Scientist: The target is a bacterial TfoX N-terminal domain-containing protein: MPHTSANGYMFSLLNKDGELGIRFSKEVQEKYIQEWDSGLFKSYNSVMHGYVLVPTHMFEDLDKLAKYLSQSYDYVMSLDPK

The starting antibody Fv, numbered sequentially along each chain, is: VH: QVQLQESGPGLVKPSETLSLTCTVSGFSVSNYHLHWVRQAPGKGLEWLGVITKDGYTRYNTPFTSRLTISVDTSKNQFSLKLSSVTAADTAVYYCARQDDLALAHWGQGTLVTVSS VL: EIVLTQSPDFQSVTPKEKVTITCRASQSVEDYLHWYQQKPDQSPKLLIKHASTLVSGIPSRFSGSGSGTDFTLTINSLEAEDAATYYCQQKADPPITFGQGTKLEIK

The two are predicted to dock like this:
């Protein structure tokens, strides 16, 4: 599956249904899900811990999506390297 | 104070369109995700759909062809239209506001009966 | 869609007893599980959000626990006013779903 990684951690992923998941801290996950009325990201019909679902309408605003991806990158860079 | 109140006809004939309005006070409809939930007599809660603060809608799968949720910012209201109703659509209909991922504020509900 | 299964469907309870209601999710919802109380002829009322966070103004005899797929609502010393139907609800995966409800009655 297409994905991005940094600091030894995966932080974005496309599932087989073409949905995008982005990894955040728990606090940011909750704020994101509330802000966008989204949910947890699934891959192979299973929730991927730490990933939120990107709603389809966010692809209408690629600048905002890029900011979230950058925030996710910064998050995984803050973790102990693997 | 945050308040939501449903309004609309209590009786709707089969095959017609059920139309309800939620009038809110203490907040702007444009700042929150707003939901419709119904409860058939003696049954559990059934989520119908949401309109996001940005104007996007999501509907529960059985209702995608029949349900429309919309907002009127100038009146501080949001609405539900359910087309082609049957007796199975008889229920108490609630509007609710989402806070912290939960439905924190509810209207008092309005009974809609589908009958000839 | 995520199915939430509550147990029991109905329970007749005595005041001052500890009451436990369970909710099982068909797949993990992490802690995005909320509990509601609905008294006869009233709207649902949010009791607990995020599995275990008690909502402001709700009596401390109510508590919630669990994560993933198994969740519990506890009423630590039942009062007569707690006779109601209780629903769990998940916000982890669209669409939002509710459990079928657990009705508590006073003996």
């Amino acid at each position: 599956m297409p994905h991005t990684s940094a600091n030894g951690y995966m932080f974005s992923l496309l599932n087989k249904d073409g949905e995008l998941g982005i990894r955040f801290s728990k606090e940011v996950q909750e704020k994101y899900i509330q802000e966008w009325d989204s949910g947890l990201f699934k891959s192979y019909n299973s929730v991927m811990h730490g990933y939120v679902l990107v709603p389809t309408h966010m692809f209408e605003d690629l600048d905002k999506l890029a900011k979230y991806l950058s925030q996710s990158y910064d998050y995984v860079m803050s973790l102990d390297p693997k | 104070q945050v308040q939501l109140q449903e309004s609309g006809p209590g009786l709707v004939k089969p095959s017609e369109t059920l139309s309800l309005t939620c009038t809110v006070s203490g907040f702007s409809v444009s700042n929150y995700h707003l939901h419709w939930v119904r409860q058939a007599p003696g049954k559990g809660l059934e989520w119908l759909g949401v309109i996001t603060k940005d104007g996007y809608t999501r509907y529960n799968t059985p209702f995608t062809s029949r349900l429309t949720i919309s907002v009127d910012t100038s009146k501080n209201q949001f609405s539900l239209k359910l087309s082609s109703v049957t007796a199975a659509d008889t229920a108490v209909y609630y509007c609710a506001r989402q806070d912290d991922l939960a439905l924190a504020h509810w209207g008092q509900g309005t009974l809609v009966t589908v009958s000839s | 869609e995520i199915v939430l299964t509550q147990s029991p469907d109905f329970q007749s309870v005595t005041p001052k007893e500890k009451v436990t209601i369970t909710c099982r999710a068909s797949q993990s919802v992490e802690d995005y599980l909320h509990w509601y109380q609905q008294k006869p002829d009233q709207s649902p009322k949010l009791l607990i959000k995020h599995a275990s966070t008690l909502v402001s103004g709700i009596p401390s005899r109510f508590s919630g626990s669990g994560s993933g797929t198994d969740f519990t609502l506890t009423i630590n010393s039942l009062e007569a006013e707690d006779a109601a139907t209780y629903y769990c609800q998940q916000k982890a995966d669209p669409p939002i779903t509710f459990g079928q409800g657990t009705k508590l009655e006073i003996k």

All structures and outcomes here are computed predictions, with no experiment to confirm them.

Heavy-chain Lys53 forms a salt bridge with target Glu35. How does alanine in its place rate?

Colleague: Harmful, the prediction says. The candidate has no reliable pose to inspect, but a methyl group cannot pair with a carboxylate, so losing the salt bridge is the likely cost.

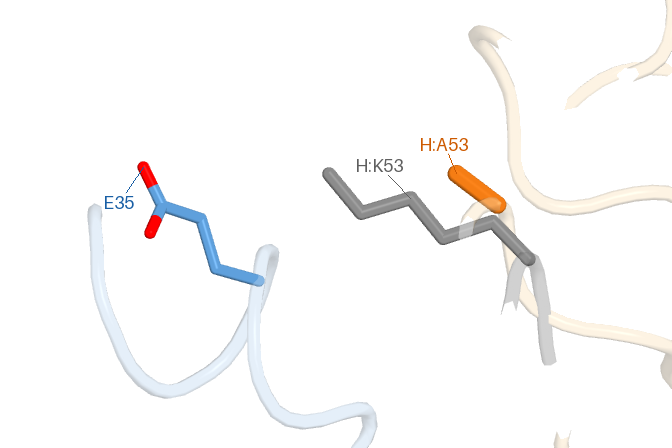
Alanine in place of heavy-chain Lys53 near target Glu35, with the old side chain gray, the new one orange and the target blue. The close-ups each come from a single predicted structure, whose polar contacts are dashed; the text goes by what most predictions agree on, which may be fewer bonds.

Scientist: Heavy-chain Tyr56 rests against target His57 and hydrogen-bonds to target Glu60. Is asparagine in its place an improvement on the template, our best design so far?

Colleague: No, a predicted step backward, and the binding arrangement becomes uncertain. Asparagine can form hydrogen bonds, but it is probably too short to cover the histidine or reach the glutamate.

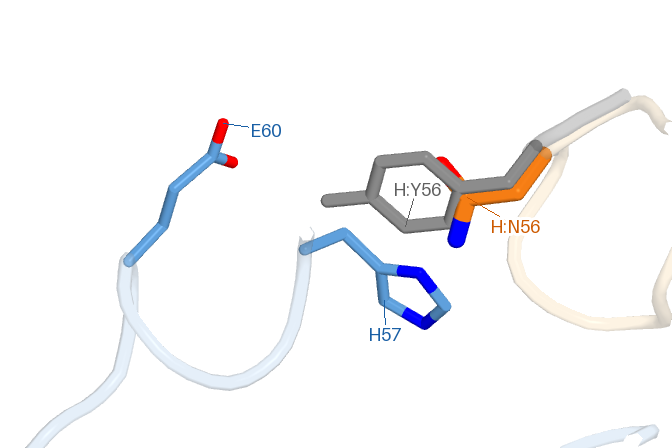
Asparagine in place of heavy-chain Tyr56, with target His57 and Glu60.

Scientist: Heavy-chain Asn31 has no consistent contact with the target. Gain, loss or no change from serine in its place?

Colleague: Essentially no change is predicted. Serine finds no lasting partner either, so this exchange of small polar residues seems to matter little. The template keeps asparagine.

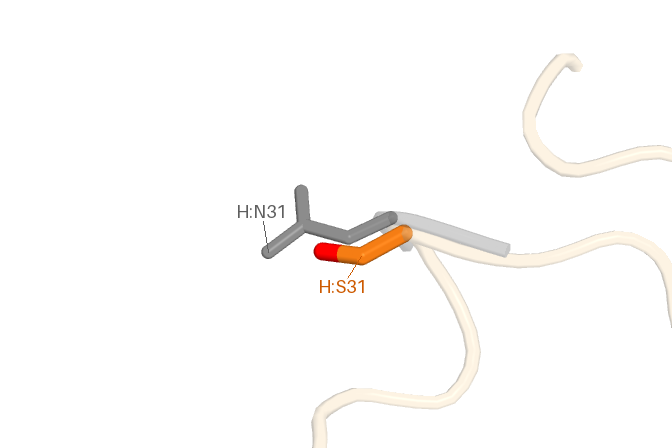
Serine in place of heavy-chain Asn31, with no target residue close enough to draw.

Scientist: Say we put arginine in place of heavy-chain Tyr56, the partner of target His57 and Glu60, and glutamine in place of light-chain Ser28, which grazes target Val47. Gain, loss or no real change?

Colleague: A predicted gain, and both mutations enter the template. Arginine lies against target His57 and hydrogen-bonds to it, while glutamine settles against target Val47. Heavy-chain Thr52 also takes over from heavy-chain His33 in packing against target Asp37. Longer reach may help, but this candidate cannot separate the two mutations.

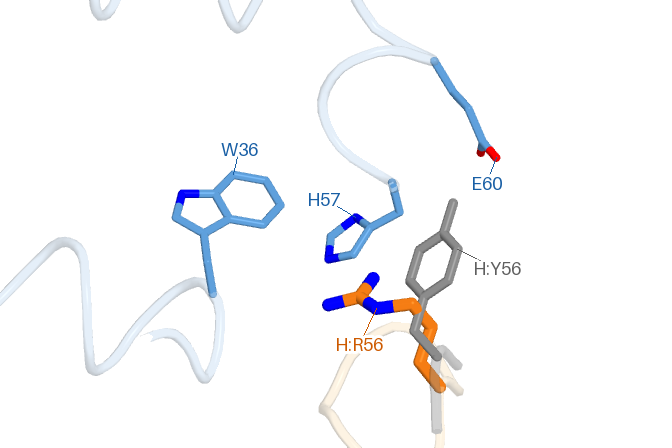
Arginine in place of heavy-chain Tyr56, with target Trp36, His57 and Glu60.

Scientist: From those contacts with target His57 and Val47, is binding gained or reduced with glutamine in place of heavy-chain Arg56 and methionine in place of light-chain Gln28?

Colleague: Reduced, as modelled. Both new side chains lean on the same partners, but the hydrogen bond to target His57 disappears, along with arginine's positive charge. That may explain the decline, though methionine could share the responsibility.

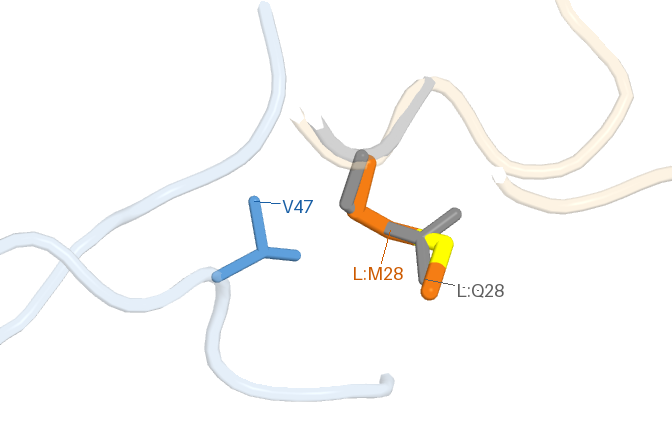
Methionine in place of light-chain Gln28, with target Val47.

Scientist: Light-chain Pro94, in that chain's third binding loop, sits against target Ser38. How would you rate leucine in its place?

Colleague: Very harmful, by the prediction, with no dependable pose. Leucine may be too bulky for this spot, or the loop may miss proline's constraint on its backbone.

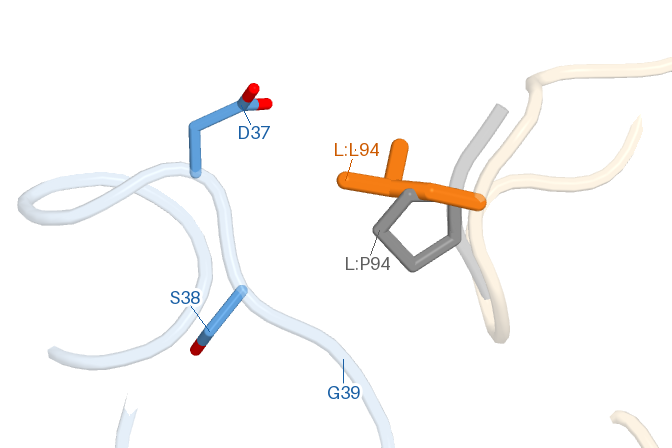
Leucine in place of light-chain Pro94, with target Asp37, Ser38 and Gly39.

Scientist: Light-chain Tyr32 hydrogen-bonds to target Lys26 and nestles among target Lys26, Glu30, Ile33 and Leu40. Does aspartate in its place improve on the template?

Colleague: No, it is predicted to be a large step backward, and the antibody cannot be placed with confidence. Aspartate probably leaves the nonpolar isoleucine and leucine uncovered while bringing a repelling charge toward target Glu30.

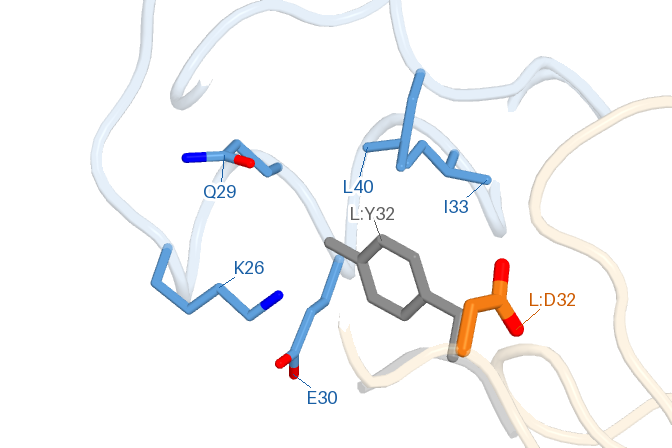
Aspartate in place of light-chain Tyr32, laid onto the earlier design's pose, with target Lys26, Gln29, Glu30, Ile33 and Leu40.

Scientist: Light-chain Ile96 makes no lasting contact with the target. Gain, loss or no change from proline in its place?

Colleague: A large computed gain, so proline joins the template. It has no regular target contact either, and some contacts elsewhere drop away: the hydrogen bond from the backbone of heavy-chain Asp100 to target Gln34, the one from light-chain Lys91 to the backbone of target Ser38, and the packing of light-chain Tyr32 against target Lys26. The contacts do not explain the gain. Proline might hold the loop in a favorable shape.

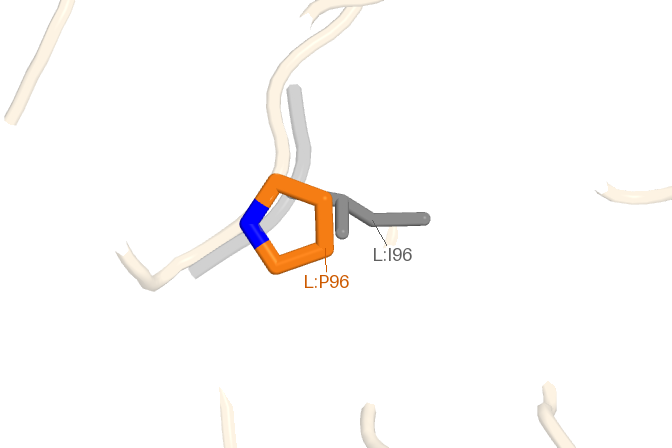
Proline in place of light-chain Ile96, with no target residue near enough to show.

Scientist: Say we engineer valine in place of light-chain Pro94, which still rests on target Ser38. Gain, loss or no real change?

Colleague: No real change is expected, and proline stays. Valine just brushes target Asp37, and the backbone bond from heavy-chain Asp100 to target Gln34 returns. Valine may fit because it is more compact than leucine, although the new light-chain Pro96 could also make the loop more tolerant.

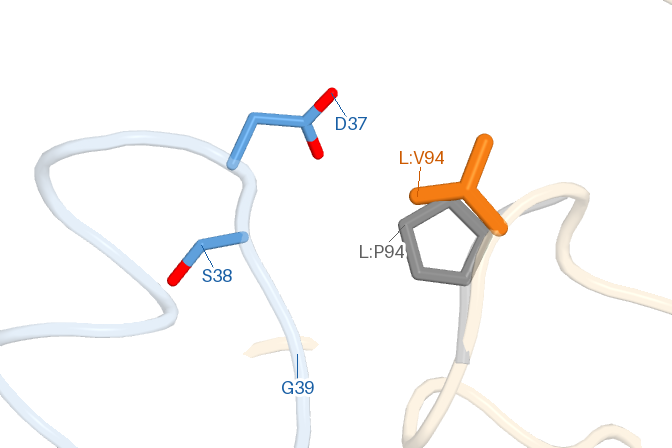
Valine in place of light-chain Pro94, with target Asp37, Ser38 and Gly39.

Scientist: Heavy-chain Arg58 holds target Asp37 through a salt bridge and a hydrogen bond to its backbone. How does tyrosine in place of that arginine rate?

Colleague: Severely harmful in the prediction, which yields no trustworthy pose. Arginine's charged tip can engage a carboxylate and a backbone carbonyl together, and a neutral tyrosine presumably cannot reproduce that grip.

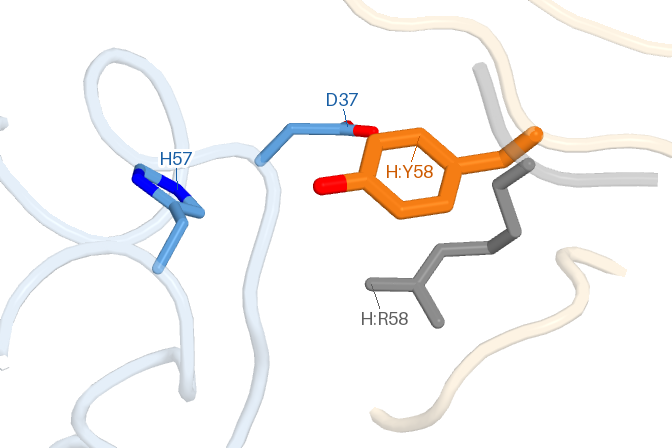
Tyrosine in place of heavy-chain Arg58, with target Asp37 and His57.

Scientist: Light-chain Tyr32 now hydrogen-bonds to target Lys26 and covers target Glu30, Ile33 and Leu40. Is arginine in its place an improvement?

Colleague: No, a long step backward as computed. Arginine forms a salt bridge with target Glu30, hydrogen-bonds to target Gln29 and still meets target Ile33 and Leu40, but its charge lands near the positive target Lys26. Meanwhile, heavy-chain Lys53 loses target Glu35, and heavy-chain Gln98 loses target Gln34. With both aspartate and arginine faring badly, this patch of mixed charges and nonpolar surface seems to prefer a neutral ring.

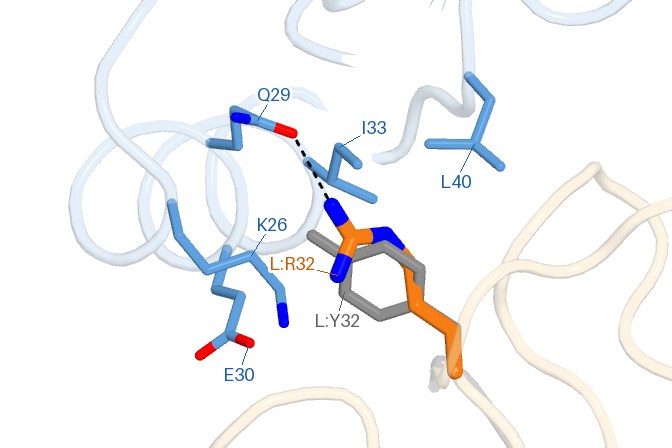
Arginine in place of light-chain Tyr32, with target Lys26, Gln29, Glu30, Ile33 and Leu40.

Scientist: Heavy-chain Lys53 pairs with target Glu35, and light-chain Pro94 touches target Ser38. Is binding gained or reduced with glutamine in place of the lysine and threonine in place of the proline?

Colleague: Predicted binding is reduced. Neither newcomer keeps a stable contact with the target. The missing salt bridge is a plausible cause, in line with the earlier alanine, but threonine may contribute.

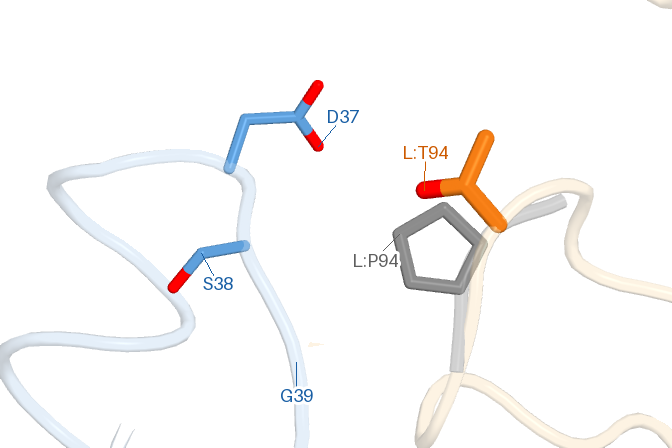
Threonine in place of light-chain Pro94, with target Asp37, Ser38 and Gly39.

Scientist: Heavy-chain Asp54 skims target Trp36, while light-chain Lys91 forms a salt bridge with target Asp37. How do you rate asparagine in place of heavy-chain Asp54 together with leucine in place of light-chain Lys91?

Colleague: Very harmful, going by the prediction. Asparagine only grazes target Glu35, and leucine has no consistent partner. Among other shifts, heavy-chain His33 loses its bond to the backbone of target Glu35, and heavy-chain Asp100 replaces light-chain Asp31 as the like charge near target Glu30. Taking a positive partner from target Asp37 may be the main cost, but neither mutation is tested alone.

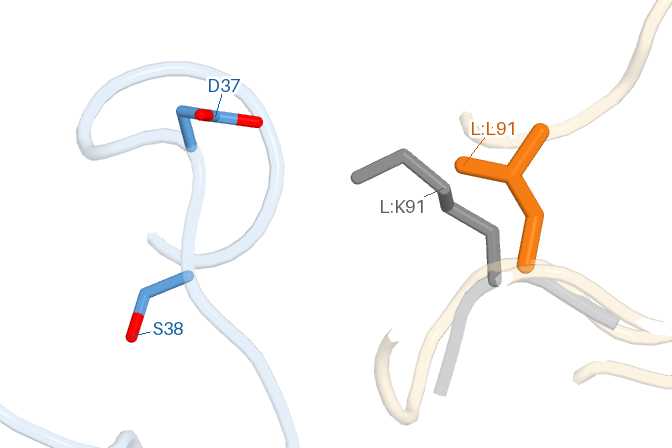
Leucine in place of light-chain Lys91, with target Asp37 and Ser38.

Scientist: In the current template, heavy-chain Arg56 lies against and hydrogen-bonds to target His57, and also forms a salt bridge with target Glu60. Is restoring tyrosine in its place an improvement?

Colleague: No, the two are predicted to be roughly equal, so arginine stays. Tyrosine covers the histidine and hydrogen-bonds to the glutamate, so either large side chain with a polar tip seems adequate. This hints that light-chain Gln28 matters in the earlier paired gain, though the template has since changed.

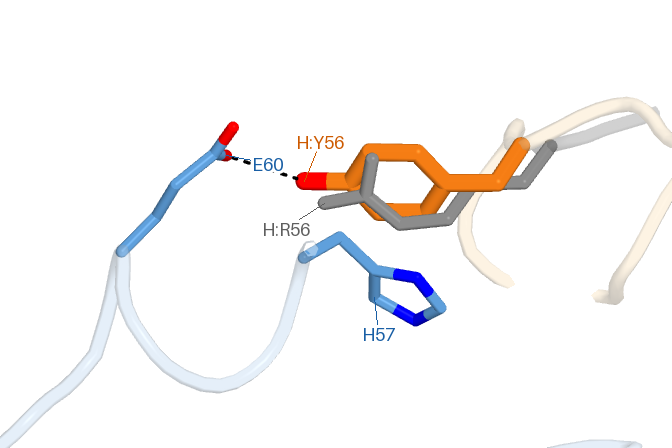
Tyrosine in place of heavy-chain Arg56, with target His57 and Glu60.

Scientist: Light-chain Val29 makes only glancing contact with target Leu40. Gain, loss or no change from tryptophan in its place?

Colleague: A large predicted loss. Tryptophan scarcely reaches target Val47, and its neighbors suffer: light-chain Gln27 loses its hydrogen bond to target Lys42, light-chain Gln28 comes off target Val47, and light-chain Tyr32 trades its hydrogen bond to target Lys26 for packing. The bulky ring probably distorts the loop that positions them.

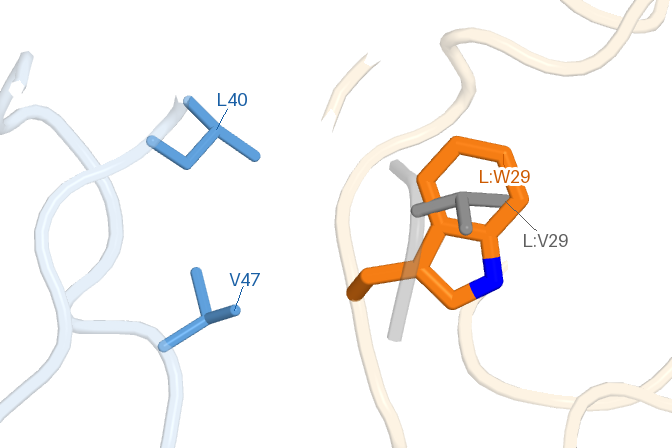
Tryptophan in place of light-chain Val29, with target Leu40 and Val47.

Scientist: Light-chain Glu30 forms a salt bridge with target Lys26 and leans on target Leu40. Light-chain Tyr32 bonds to the same lysine and covers target Glu30, Ile33 and Leu40. Say we put threonine in place of light-chain Glu30 and arginine in place of that tyrosine. Gain, loss or no real change?

Colleague: A steep loss in modelled binding, with no well-defined pose. Arginine alone already fares badly here, so threonine's share is unknown. Removing the neighboring negative charge could leave the repulsion from target Lys26 even less compensated.

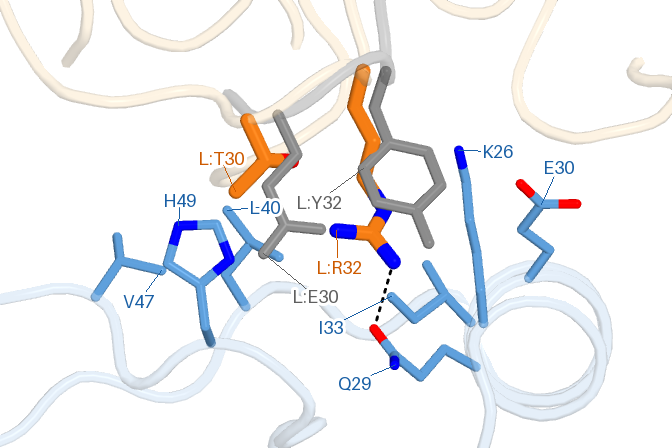
Arginine in place of light-chain Tyr32 and threonine in place of light-chain Glu30, with target residues including Lys26, Glu30, Ile33 and Leu40.

Scientist: Heavy-chain Ala102, in that chain's third binding loop, has no persistent target contact. Is binding gained or reduced with proline in its place?

Colleague: Gained, according to the prediction, and the template takes it on. Proline has no persistent contact either. Light-chain His50 now meets target Glu30, while target Gln34 loses its contacts with heavy-chain Gln98 and its hydrogen bond to the backbone of heavy-chain Leu101. These shifts do not account for the gain, though a stiffer loop might.

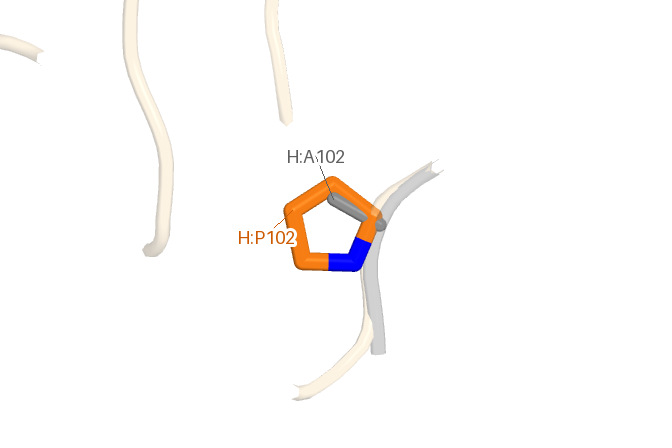
Proline in place of heavy-chain Ala102, with no target residue within drawing range.

Scientist: Which design is best overall?

Colleague: This template, which is predicted to bind far better than the start and has a confidently modelled interface. It carries arginine in place of heavy-chain Tyr56, proline in place of heavy-chain Ala102, glutamine in place of light-chain Ser28 and proline in place of light-chain Ile96.

Its sequence is: VH: QVQLQESGPGLVKPSETLSLTCTVSGFSVSNYHLHWVRQAPGKGLEWLGVITKDGRTRYNTPFTSRLTISVDTSKNQFSLKLSSVTAADTAVYYCARQDDLPLAHWGQGTLVTVSS VL: EIVLTQSPDFQSVTPKEKVTITCRASQQVEDYLHWYQQKPDQSPKLLIKHASTLVSGIPSRFSGSGSGTDFTLTINSLEAEDAATYYCQQKADPPPTFGQGTKLEIK

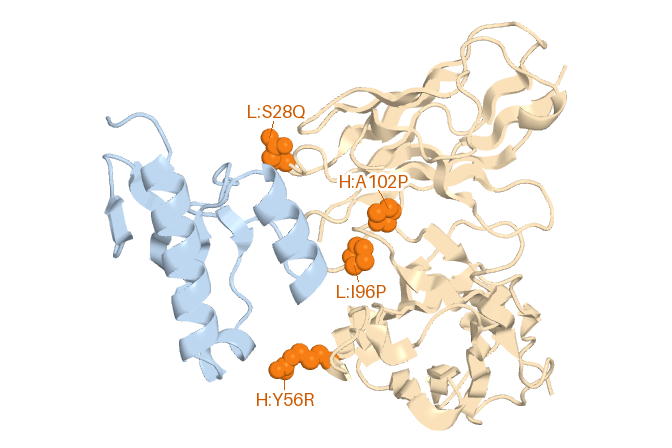
The whole final complex, with the target pale blue, the binder pale orange and the side chains that differ from the start as orange spheres.

Scientist: What does this target want from a binder?

Colleague: The predictions favor positive side chains facing its acidic stretch, with heavy-chain Lys53 at target Glu35 and heavy-chain Arg58 at target Asp37. They favor a neutral aromatic, light-chain Tyr32, over target Glu30, Ile33 and Leu40, and arginine or tyrosine at heavy-chain position 56 against target His57. In the final model, light-chain Gln28 reaches target Val47 and His49, and acidic residues meet the target's lysines: light-chain Glu30 and Asp31 at target Lys26, and light-chain Asp93 at target Lys42. Behind the contacts, proline is favored at light-chain position 96 and heavy-chain position 102, perhaps for loop shape.

The predictions argue against neutralizing heavy-chain Lys53 or Arg58, shortening heavy-chain position 56, or putting either charge at light-chain position 32. They also discourage added bulk such as tryptophan at light-chain position 29 or leucine at light-chain position 94. Light-chain Lys91 is probably worth keeping too, although that evidence comes only from a paired mutation.